# Substitutions in a minibinder against an isopenicillin-N N-acyltransferase-like protein

The starting design was a helical minibinder of 74 residues that laid its second and third helices against a mostly helical surface of an isopenicillin-N N-acyltransferase-like protein from Actinomycetes. All structures and outcomes described here were predicted by computation, and none was checked by experiment.

Target sequence: MSMNPAPSTFPRLQASGPPLERGRSYGRLAQRQIHGSIQGYAAVFRHYQGWDWNQVQSRATVFMPIIEEFSPATAQEIVGIADGAGVEVADILALNTRSEIMFTSGDPANIPTECTSFCLTPEVTASKRLIAGQNWDWLLHARQTSVVLEVRREDGPDFITLVEAGLLAKVGLNQSGVGICTNTLISSHAEGRPAVPYHVLLRSVLDSDSGDDAAKRIIEASRANSANYLIVDDSGFCQDLETTPVAGGVERLGPSAGVITHANHFLKAELTARDVYVERKRHTLDRLRSIDRSLRTAGSHSLDTVKSALTDHSFEPNSVCQHPNMDLPEPERTCTVAGAILDVTERTMHVAAGNPCEADWRSYGLAR

Starting binder sequence: MTKKERIKEWYDLIEEYLKKKGNPFLLKIASQMKRVAFNNFDDSEEDIIENIFFFLIKILKRFLSLEELFEIFK

Folding the sequences together gives this model.
């Protein structure tokens, strides 16, 4: 199949209702993109693990009782998405546990996980509002399968998230003023263990009423993977949570001089000995240095300053703004899939579909 | 009879009931879960096969009454 050009915007989808019905709505609206997600990951698992998609599905089903216990509503939504998209429940499970399955089954060096995130507190922004955001670097196929999902419901706050179709959440914010950015971290612990999946935890942040509530949910969960959760809210909450699958394996990072930055390696000394990513993929250090150079300067940062920081090409090829290497086999091609900026005070998410250096930014606000 | 063989019989009963009642939504799910359980796991993995089955039961409980569930297995 020939590669279509990256879209100039991601489709905006509005799903509504109780969990099963909003799942059906999401699945129906994103049917083509969900099939694209399945095809993309089928190729990735075949390439790296030598597995057929049904083997991936089988491994994913281990997580469904865990998801049901953690959030019955999320389990109903997964069933709904499958029904609406005309695919199997095990397909949607596999999409939402692809990180857990990849991390369990493979050499961490073969996992395409790259993210550069930040938070700026009001003291360093021109608007005097907290601004958070990130570049999300991932598999090239995600350019064709990503959507902007808005959920409207009575059983929790409305939210908007930039997400691969069929998955529950990635980067986003909710009507309670809570925002989430995230970075993959990989530790020497049992990554991908049968516990609450990463994307289910990301959704639980969007279900929360405050930054403190969101942080508590992440800290108290039995987590399947390591990850960094950058949690912000409209009352001024701003923390990275560096997490591992081990109970008590959480360290908090607050802003320094009004700024948090993060990439794909542990920063807290308590966890750095556990990091298995940084020695294999040194560019995580360079990306952190680049974003620090851009954002830890004196003066106030505007939205335009932040957008410019996300265009940085220092230390190519695996820069903050990363372009795909088309000489690689397709499952190995990674790139900046999107830039995202969160203004939780205004309940507005700004998205660049594709590389921020060449994509137009579009703004997505939650309705009142 | 092995645990795996017993669980397979339970799946067959579920599929038969759902087919008779004309519930293609739940029948599709049950058939998918049966396929995943029995095409990819062997006798040494009976605990996994069992976990997949009990997850199907949790799904069915959201759509079927307790009386209907008991009818399947009587």
């Amino acid at each position: 199949m020939s590669m279509n050009p990256a879209p100039s915007t991601f489709p905006r989808l509005q799903a509504s209702g109780p969990p099963l019905e909003r799942g059906r709505s999401y699945g129906r609206l994103a049917q083509r993109q969900i099939h694209g997600s399945i095809q993309g990951y089928a190729a990735v698992f075949r390439h790296y693990q030598g597995w057929d998609w049904n083997q991936v599905q089988s491994r994913a089903t281990v997580f469904m009782p865990i998801i049901e216990e953690f959030s019955p509503a999320t389990a109903q939504e997964i069933v709904g998405i499958a029904d609406g998209a005309g695919v199997e429940v095990a397909d949607i499970l596999a999409l939402n546990t692809r990180s857990e399955i990849m991390f369990t089954s493979g050499d961490p060096a073969n996992i395409p996980t790259e993210c550069t995130s930040f938070c700026l507190t009001p003291e360093v922004t021109a608007s005097k509002r907290l601004i958070a955001g990130q570049n999300w670097d991932w598999l090239l196929h995600a350019r064709q399968t990503s959507v902007v999902l808005e959920v409207r419901r009575e059983d929790g706050p409305d939210f908007i998230t930039l997400v691969e179709a069929g998955l529950l959440a990635k980067v986003g914010l909710n009507q309670s003023g809570v925002g989430i950015c995230t970075n993959t971290l990989i530790s020497s612990h049992a990554e991908g263990r049968p516990a609450v999946p990463y994307h289910v935890l990301l959704r639980s942040v969007l279900d929360s009423d405050s930054g403190d509530d969101a942080a508590k949910r992440i800290i108290e969960a039995s987590r399947a993977n390591s990850a960094n959760y950058l949690i912000v809210d409209d009352s001024g909450f701003c923390q990275d949570l560096e997490t591992t699958p081990v109970a008590g394996g959480v360290e908090r990072l607050g802003p320094s001089a009004g700024v948090i930055t993060h990439a794909n390696h542990f920063l807290k000394a308590e966890l750095t000995a556990r990091d298995v990513y940084v020695e294999r993929k040194r560019h995580t250090l360079d990306r952190l240095r680049s974003i620090d150079r851009s954002l830890r300067t004196a003066g106030s940062h505007s939205l335009d300053t932040v957008k410019s920081a996300l265009t940085d090409h220092s230390f190519e090829p695996n820069s903050v703004c990363q372009h795909p290497n088309m000489d690689l086999p397709e499952p190995e091609r990674t790139c900046t899939v999107a830039g995202a900026i969160l203004d939780v005070t205004e309940r507005t998410m700004h998205v660049a579909a594709g590389n921020p250096c060449e994509a137009d930014w579009r703004s997505y606000g939650l309705a009142r | 009879m092995t645990k795996k063989e017993r669980i397979k019989e339970w799946y067959d009963l579920i599929e038969e009931y759902l087919k008779k009642k004309g519930n293609p939504f739940l029948l599709k799910i049950a058939s998918q879960m049966k396929r995943v359980a029995f095409n990819n796991f062997d006798d040494s993995e009976e605990d996994i096969i069992e976990n997949i089955f009990f997850f199907l039961i949790k799904i069915l409980k959201r759509f079927l009454s307790l009386e209907e569930l008991f009818e399947i297995f009587k």

On binder helix 2, Phe25 lay against target Val79 and Asp83, Gln32 and Arg35 engaged the target's Glu88–Val89 segment, and Val36 and Asn40 met target Ser58. Along binder helix 3, Ile52, Phe55, Ile59 and Phe63 rested on target Thr61, Met64, Val79 and Leu20, respectively, while Lys58 and Arg62 faced target Glu68. Each round modified the current lead, meaning the best design so far, and was judged against it.

## Round 1: M33F

Binder Met33, on helix 2, only grazed target Val89. Its replacement by phenylalanine was predicted to strengthen binding and was carried forward. Phe33 settled against target Met64 and Val79 as the binder shifted, and target Val79 exchanged its contacts with binder Phe25 and Ile59 for one with Phe55. The rigid ring probably covered this hydrophobic patch better than flexible methionine.

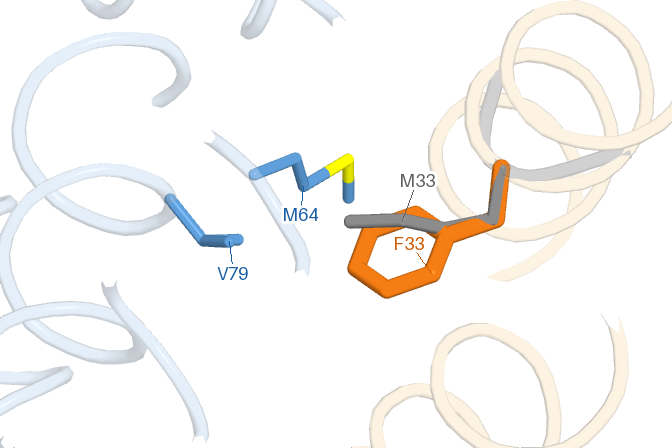
M33F near target Met64 and Val79, with the earlier binder superposed on the new pose (old side chain gray, new side chain orange, target residues blue). The close-ups each come from a single predicted structure, whose polar contacts are dashed; some don't hold up in repeat predictions, and the text doesn't count them.

## Round 2: R62V

In the current lead, Arg62 on helix 3 made only marginal contact with target Leu20 and Gln76. Valine here was disfavored by the calculation, and arginine stayed. The variant could not be placed reliably on the target. The lost contacts seem too slight to explain this, although arginine's charge may have suited the acidic surface nearby.

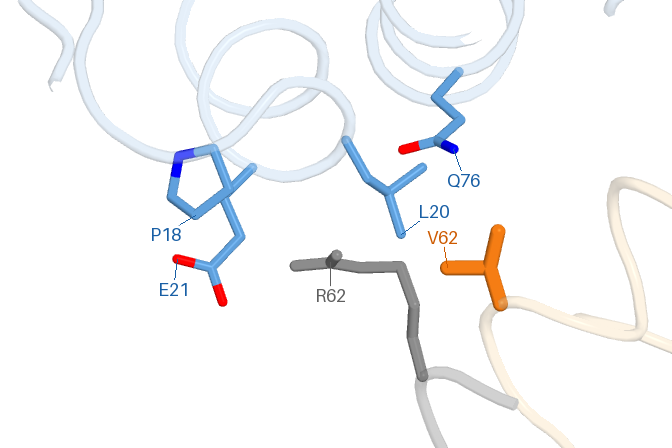
R62V with target Pro18, Leu20, Glu21 and Gln76.

## Round 3: F55R

Binder Phe55, on helix 3, sat among target Met64, Glu68, Ala75, Gln76 and Val79. With arginine in its place, the design was predicted to bind far more weakly and was discarded. No dependable binding mode emerged. Burying a charge against the nonpolar side chains of this site was probably costly, even with a glutamate close by.

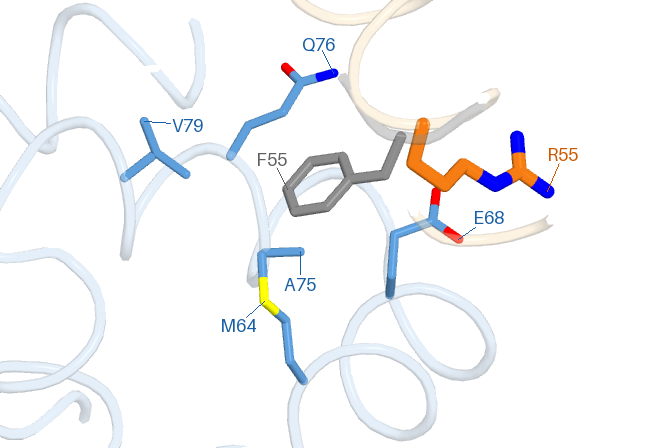
F55R superposed on the current lead's pose, with target Met64, Glu68, Ala75, Gln76 and Val79.

## Round 4: F55R and I59Y

The same substitution at binder Phe55 was combined with tyrosine at Ile59, which lay one turn along helix 3 and touched target Gln76. The pair was far inferior by the score and was not kept. The complex again lacked a well-defined arrangement. Tyrosine evidently did not compensate for F55R, but its own effect was not isolated.

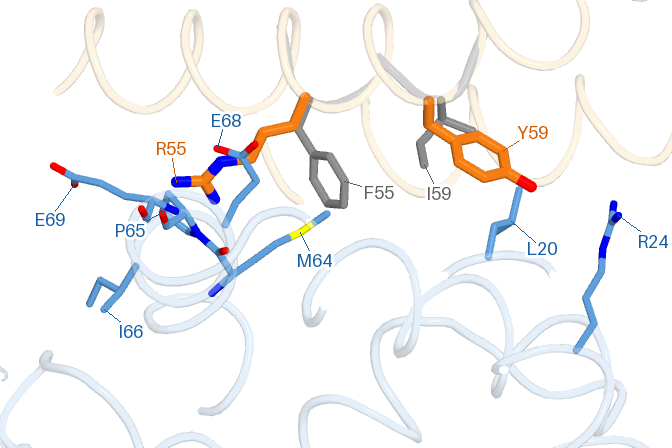
F55R and I59Y superposed on the current lead's pose, with target residues including Leu20, Arg24, Met64 and Glu68.

## Round 5: F41L and F63Y

Binder Phe41, in the loop after helix 2, contacted target Val62, while Phe63 on helix 3 lay against target Leu20 and Arg24. Changing them to leucine and tyrosine, respectively, was predicted to weaken binding, so both phenylalanines remained. The variant's position was uncertain. Either the smaller loop residue or a hydroxyl near target Leu20 could have been responsible.

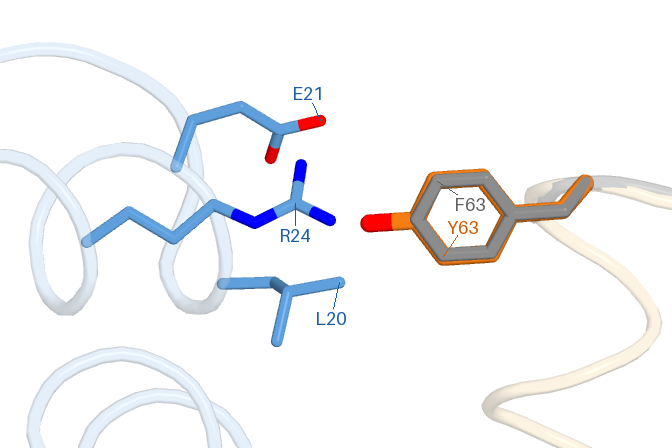
F63Y superposed on the current lead's pose, with target Leu20, Glu21 and Arg24.

## Round 6: T2S and N51S

Serine replaced binder Thr2, near the amino terminus, and Asn51, on helix 3, neither of which consistently touched the target. The calculation strongly favored this variant, which became the current lead. Ser2 made no persistent contact, Ser51 just brushed target Pro65, and binder Ile59 moved from target Gln76 to Val79. These small changes do not explain so large a gain. A shorter side chain at position 51 may have eased the approach of helix 3, but neither substitution was tried alone.

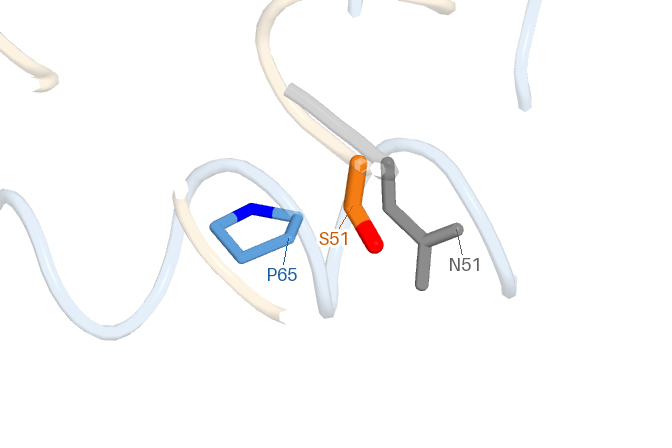
N51S beside target Pro65.

## Round 7: S51M and R62Y

On binder helix 3, methionine replaced Ser51, which skimmed target Pro65, and tyrosine replaced Arg62, which now formed a salt bridge with target Glu21 and a hydrogen bond with Gln76. The combination was predicted to be highly damaging and was dropped.

Met51 pressed against target Val62 and Pro65, while Tyr62 hydrogen-bonded to target Glu68 and leaned on Gln76. The binder shifted, gaining contacts that included a salt bridge from its Arg35 to target Glu88, but its Ile29 and Phe33 left target Val79 and its Phe25 left target Arg24. The new interactions apparently did not repay the loss of this packing and the Glu21 salt bridge.

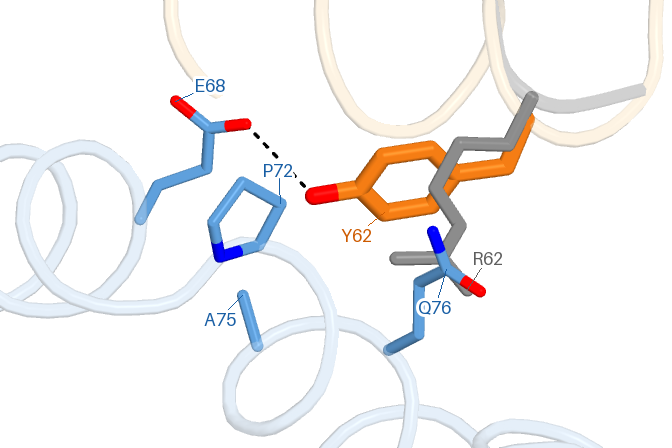
R62Y with target Glu68, Pro72, Ala75 and Gln76, the earlier binder superposed on the new pose.

## Round 8: Q32W

Binder Gln32, on helix 2, lay against target Glu88 and hydrogen-bonded to the backbone of target Val89. Tryptophan was strongly disfavored by the calculation, and glutamine was retained. Modelling gave no trustworthy complex. The bulky indole probably could not reproduce the hydrogen-bond geometry of the slender amide.

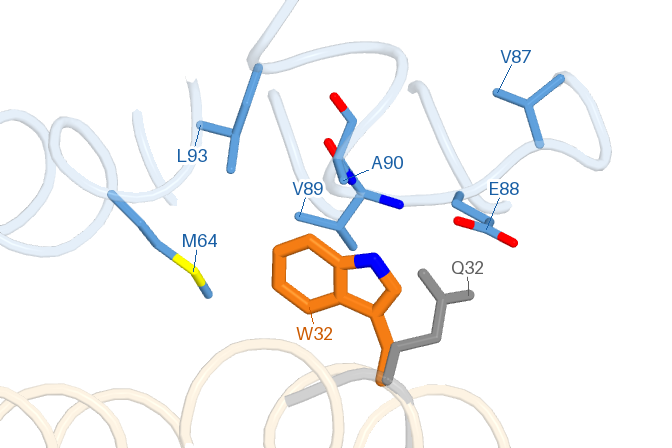
Q32W superposed on the current lead's pose, with target residues including Val87, Glu88, Val89 and Ala90.

## Round 9: F25V

The ring of binder Phe25, on helix 2, rested on target Arg24 and Asp83. Shortening it to valine was predicted to weaken binding greatly, and the current lead stood. Val25 scarcely reached either residue, and binder Ile48 lost contact with target Pro65. The position appeared to need the reach and broad face of the ring.

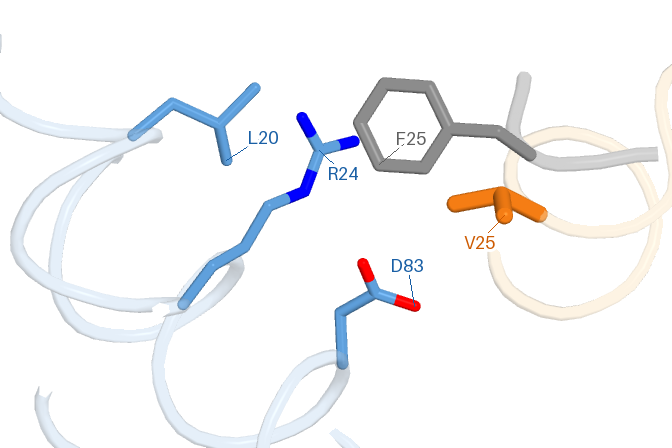
F25V with target Leu20, Arg24 and Asp83.

## Round 10: V36I and L66E

Binder Val36, on helix 2, touched target Thr61 and Met64, whereas Leu66, on helix 4, had no lasting target contact. The variant with isoleucine and glutamate at these positions was superior by the score, and both were carried forward. Ile36 kept valine's partners and also reached target Val89, while Glu66 stayed out of the interface. Isoleucine's extra carbon plausibly filled a small gap, though Glu66 may also have contributed.

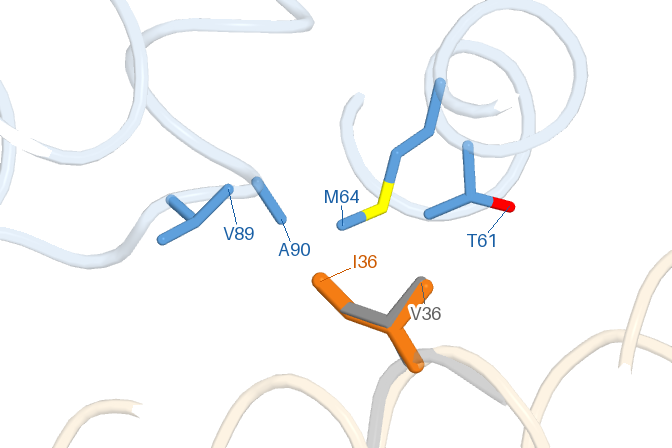
V36I with target Thr61, Met64, Val89 and Ala90.

## Round 11: F55K and R62P

Lysine replaced binder Phe55, still seated between target Met64, Val79 and their neighbors, and proline replaced Arg62, the salt-bridge partner of target Glu21. Predicted binding was much weaker, and neither substitution was adopted. No reliable placement was found. Lysine would bring charge into a largely nonpolar site, and proline would remove the salt bridge and could distort helix 3, so either might have sufficed.

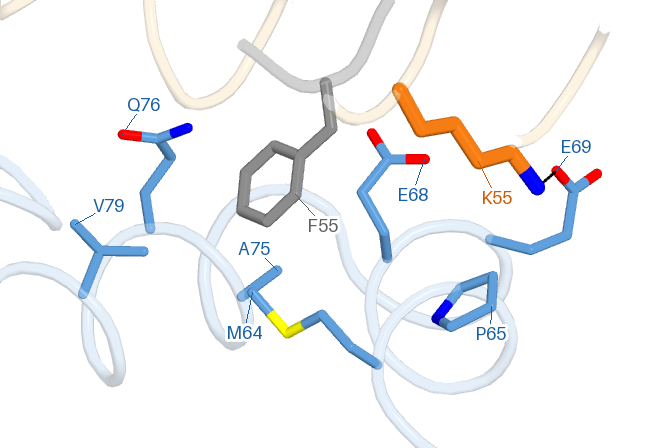
F55K with target residues including Met64, Glu68, Ala75, Gln76 and Val79.

## Round 12: N40W and F41T

Binder Asn40, at the end of helix 2, hydrogen-bonded to target Ser58 and touched Thr61, while binder Phe41 covered target Thr61 and Val62. Substituting tryptophan and threonine gave a design that was inferior by the score and was set aside. Trp40 took over the packing on Thr61 and Val62, but the hydrogen bond disappeared, Thr41 made no stable contact, and binder Ile29 lost target Val79. Relocating the aromatic ring seemingly recovered only part of what the original pair supplied.

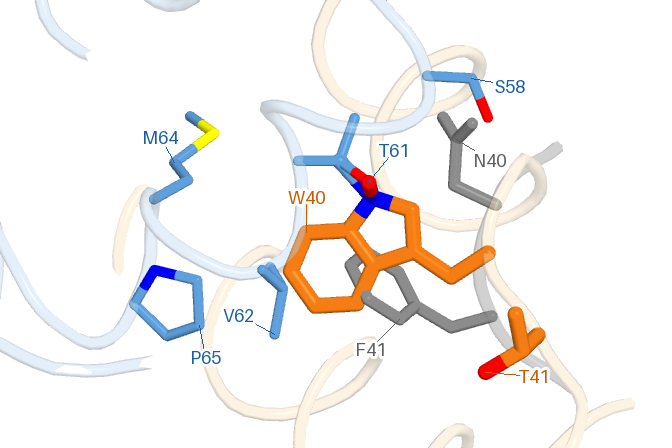
N40W and F41T with target Ser58, Thr61, Val62, Met64 and Pro65.

## Round 13: F33S and N40H

Serine replaced binder Phe33, which lay on target Met64 and Val79, and histidine replaced Asn40, the partner of target Ser58 and Thr61. The calculation heavily disfavored the pair, leaving the current lead unchanged. The binding mode was unresolved. Loss of hydrophobic bulk at position 33 was a likely cause, although histidine may also have disturbed the bond to Ser58.

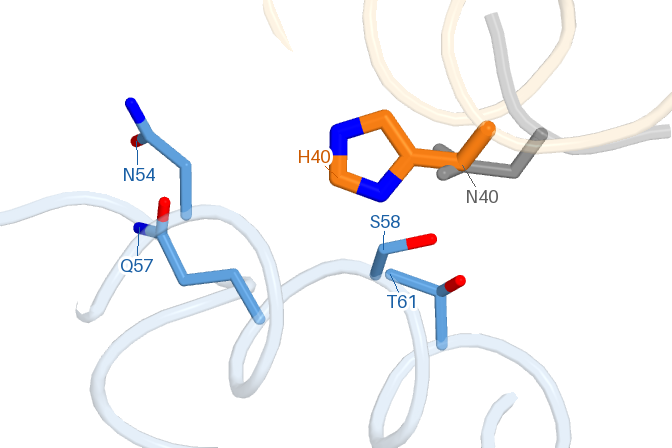
N40H with target Asn54, Gln57, Ser58 and Thr61.

## Round 14: F33L and F55H

Binder Phe33 and Phe55, which converged on target Met64 and Val79 from adjacent helices, became leucine and histidine. Together these substitutions were predicted to be severely damaging and were rejected. The variant had no convincing position on the target. Leucine is smaller than phenylalanine and histidine is more polar, suggesting that the pair offered too little hydrophobic surface.

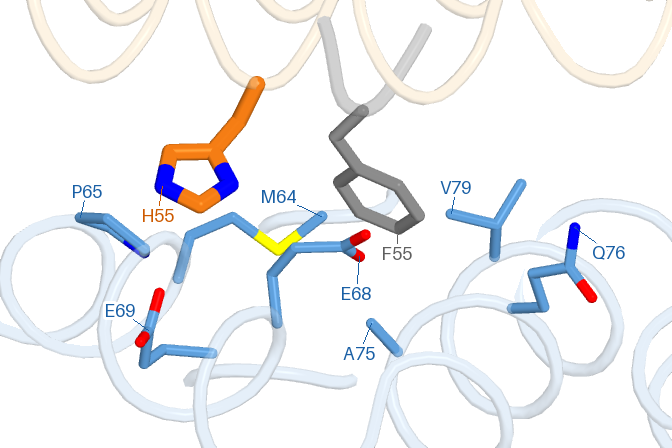
F55H with target residues including Met64, Glu68, Ala75, Gln76 and Val79.

## The final design and what the predictions favor

The best design was the lead from round 10, carrying T2S, M33F, V36I, N51S and L66E. It was far superior to the starting design by the score, and its interface was modelled with confidence.

Final binder sequence: MSKKERIKEWYDLIEEYLKKKGNPFLLKIASQFKRIAFNNFDDSEEDIIESIFFFLIKILKRFLSEEELFEIFK

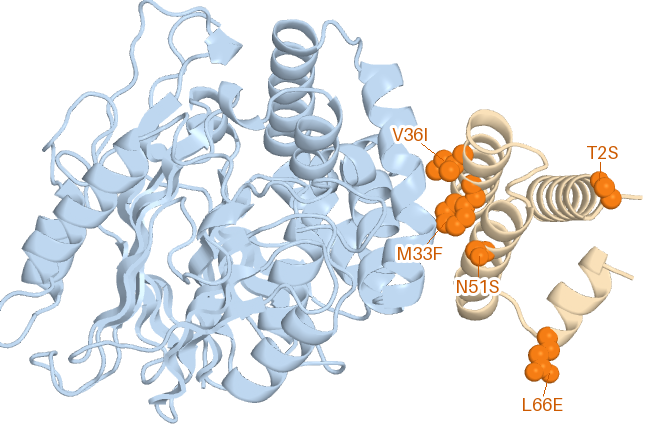
The final complex, with the target in pale blue, the binder in pale orange and the side chains that differ from the start as orange spheres.

The predictions favor a binder that covers target Met64 and Val79 with hydrophobic side chains: phenylalanines at binder positions 33 and 55, supported by isoleucines at 29, 36, 52 and 59. Around this center, they favor keeping binder Phe25 against target Arg24 and Asp83 and, on evidence from paired substitutions only, Phe41 and Phe63. The preferred polar contacts join binder Gln32 to the target Val89 backbone, Asn40 to target Ser58, and Arg62 to target Glu21. Serine appears suitable at binder position 51, although its benefit was not separated from that of T2S.

The calculations argue against positive charge at binder position 55, valine at 25 or 62, and tryptophan at 32. They also disfavor combinations that shrink the central phenylalanines or pull helix 2 away from target Val79, even when new contacts form elsewhere.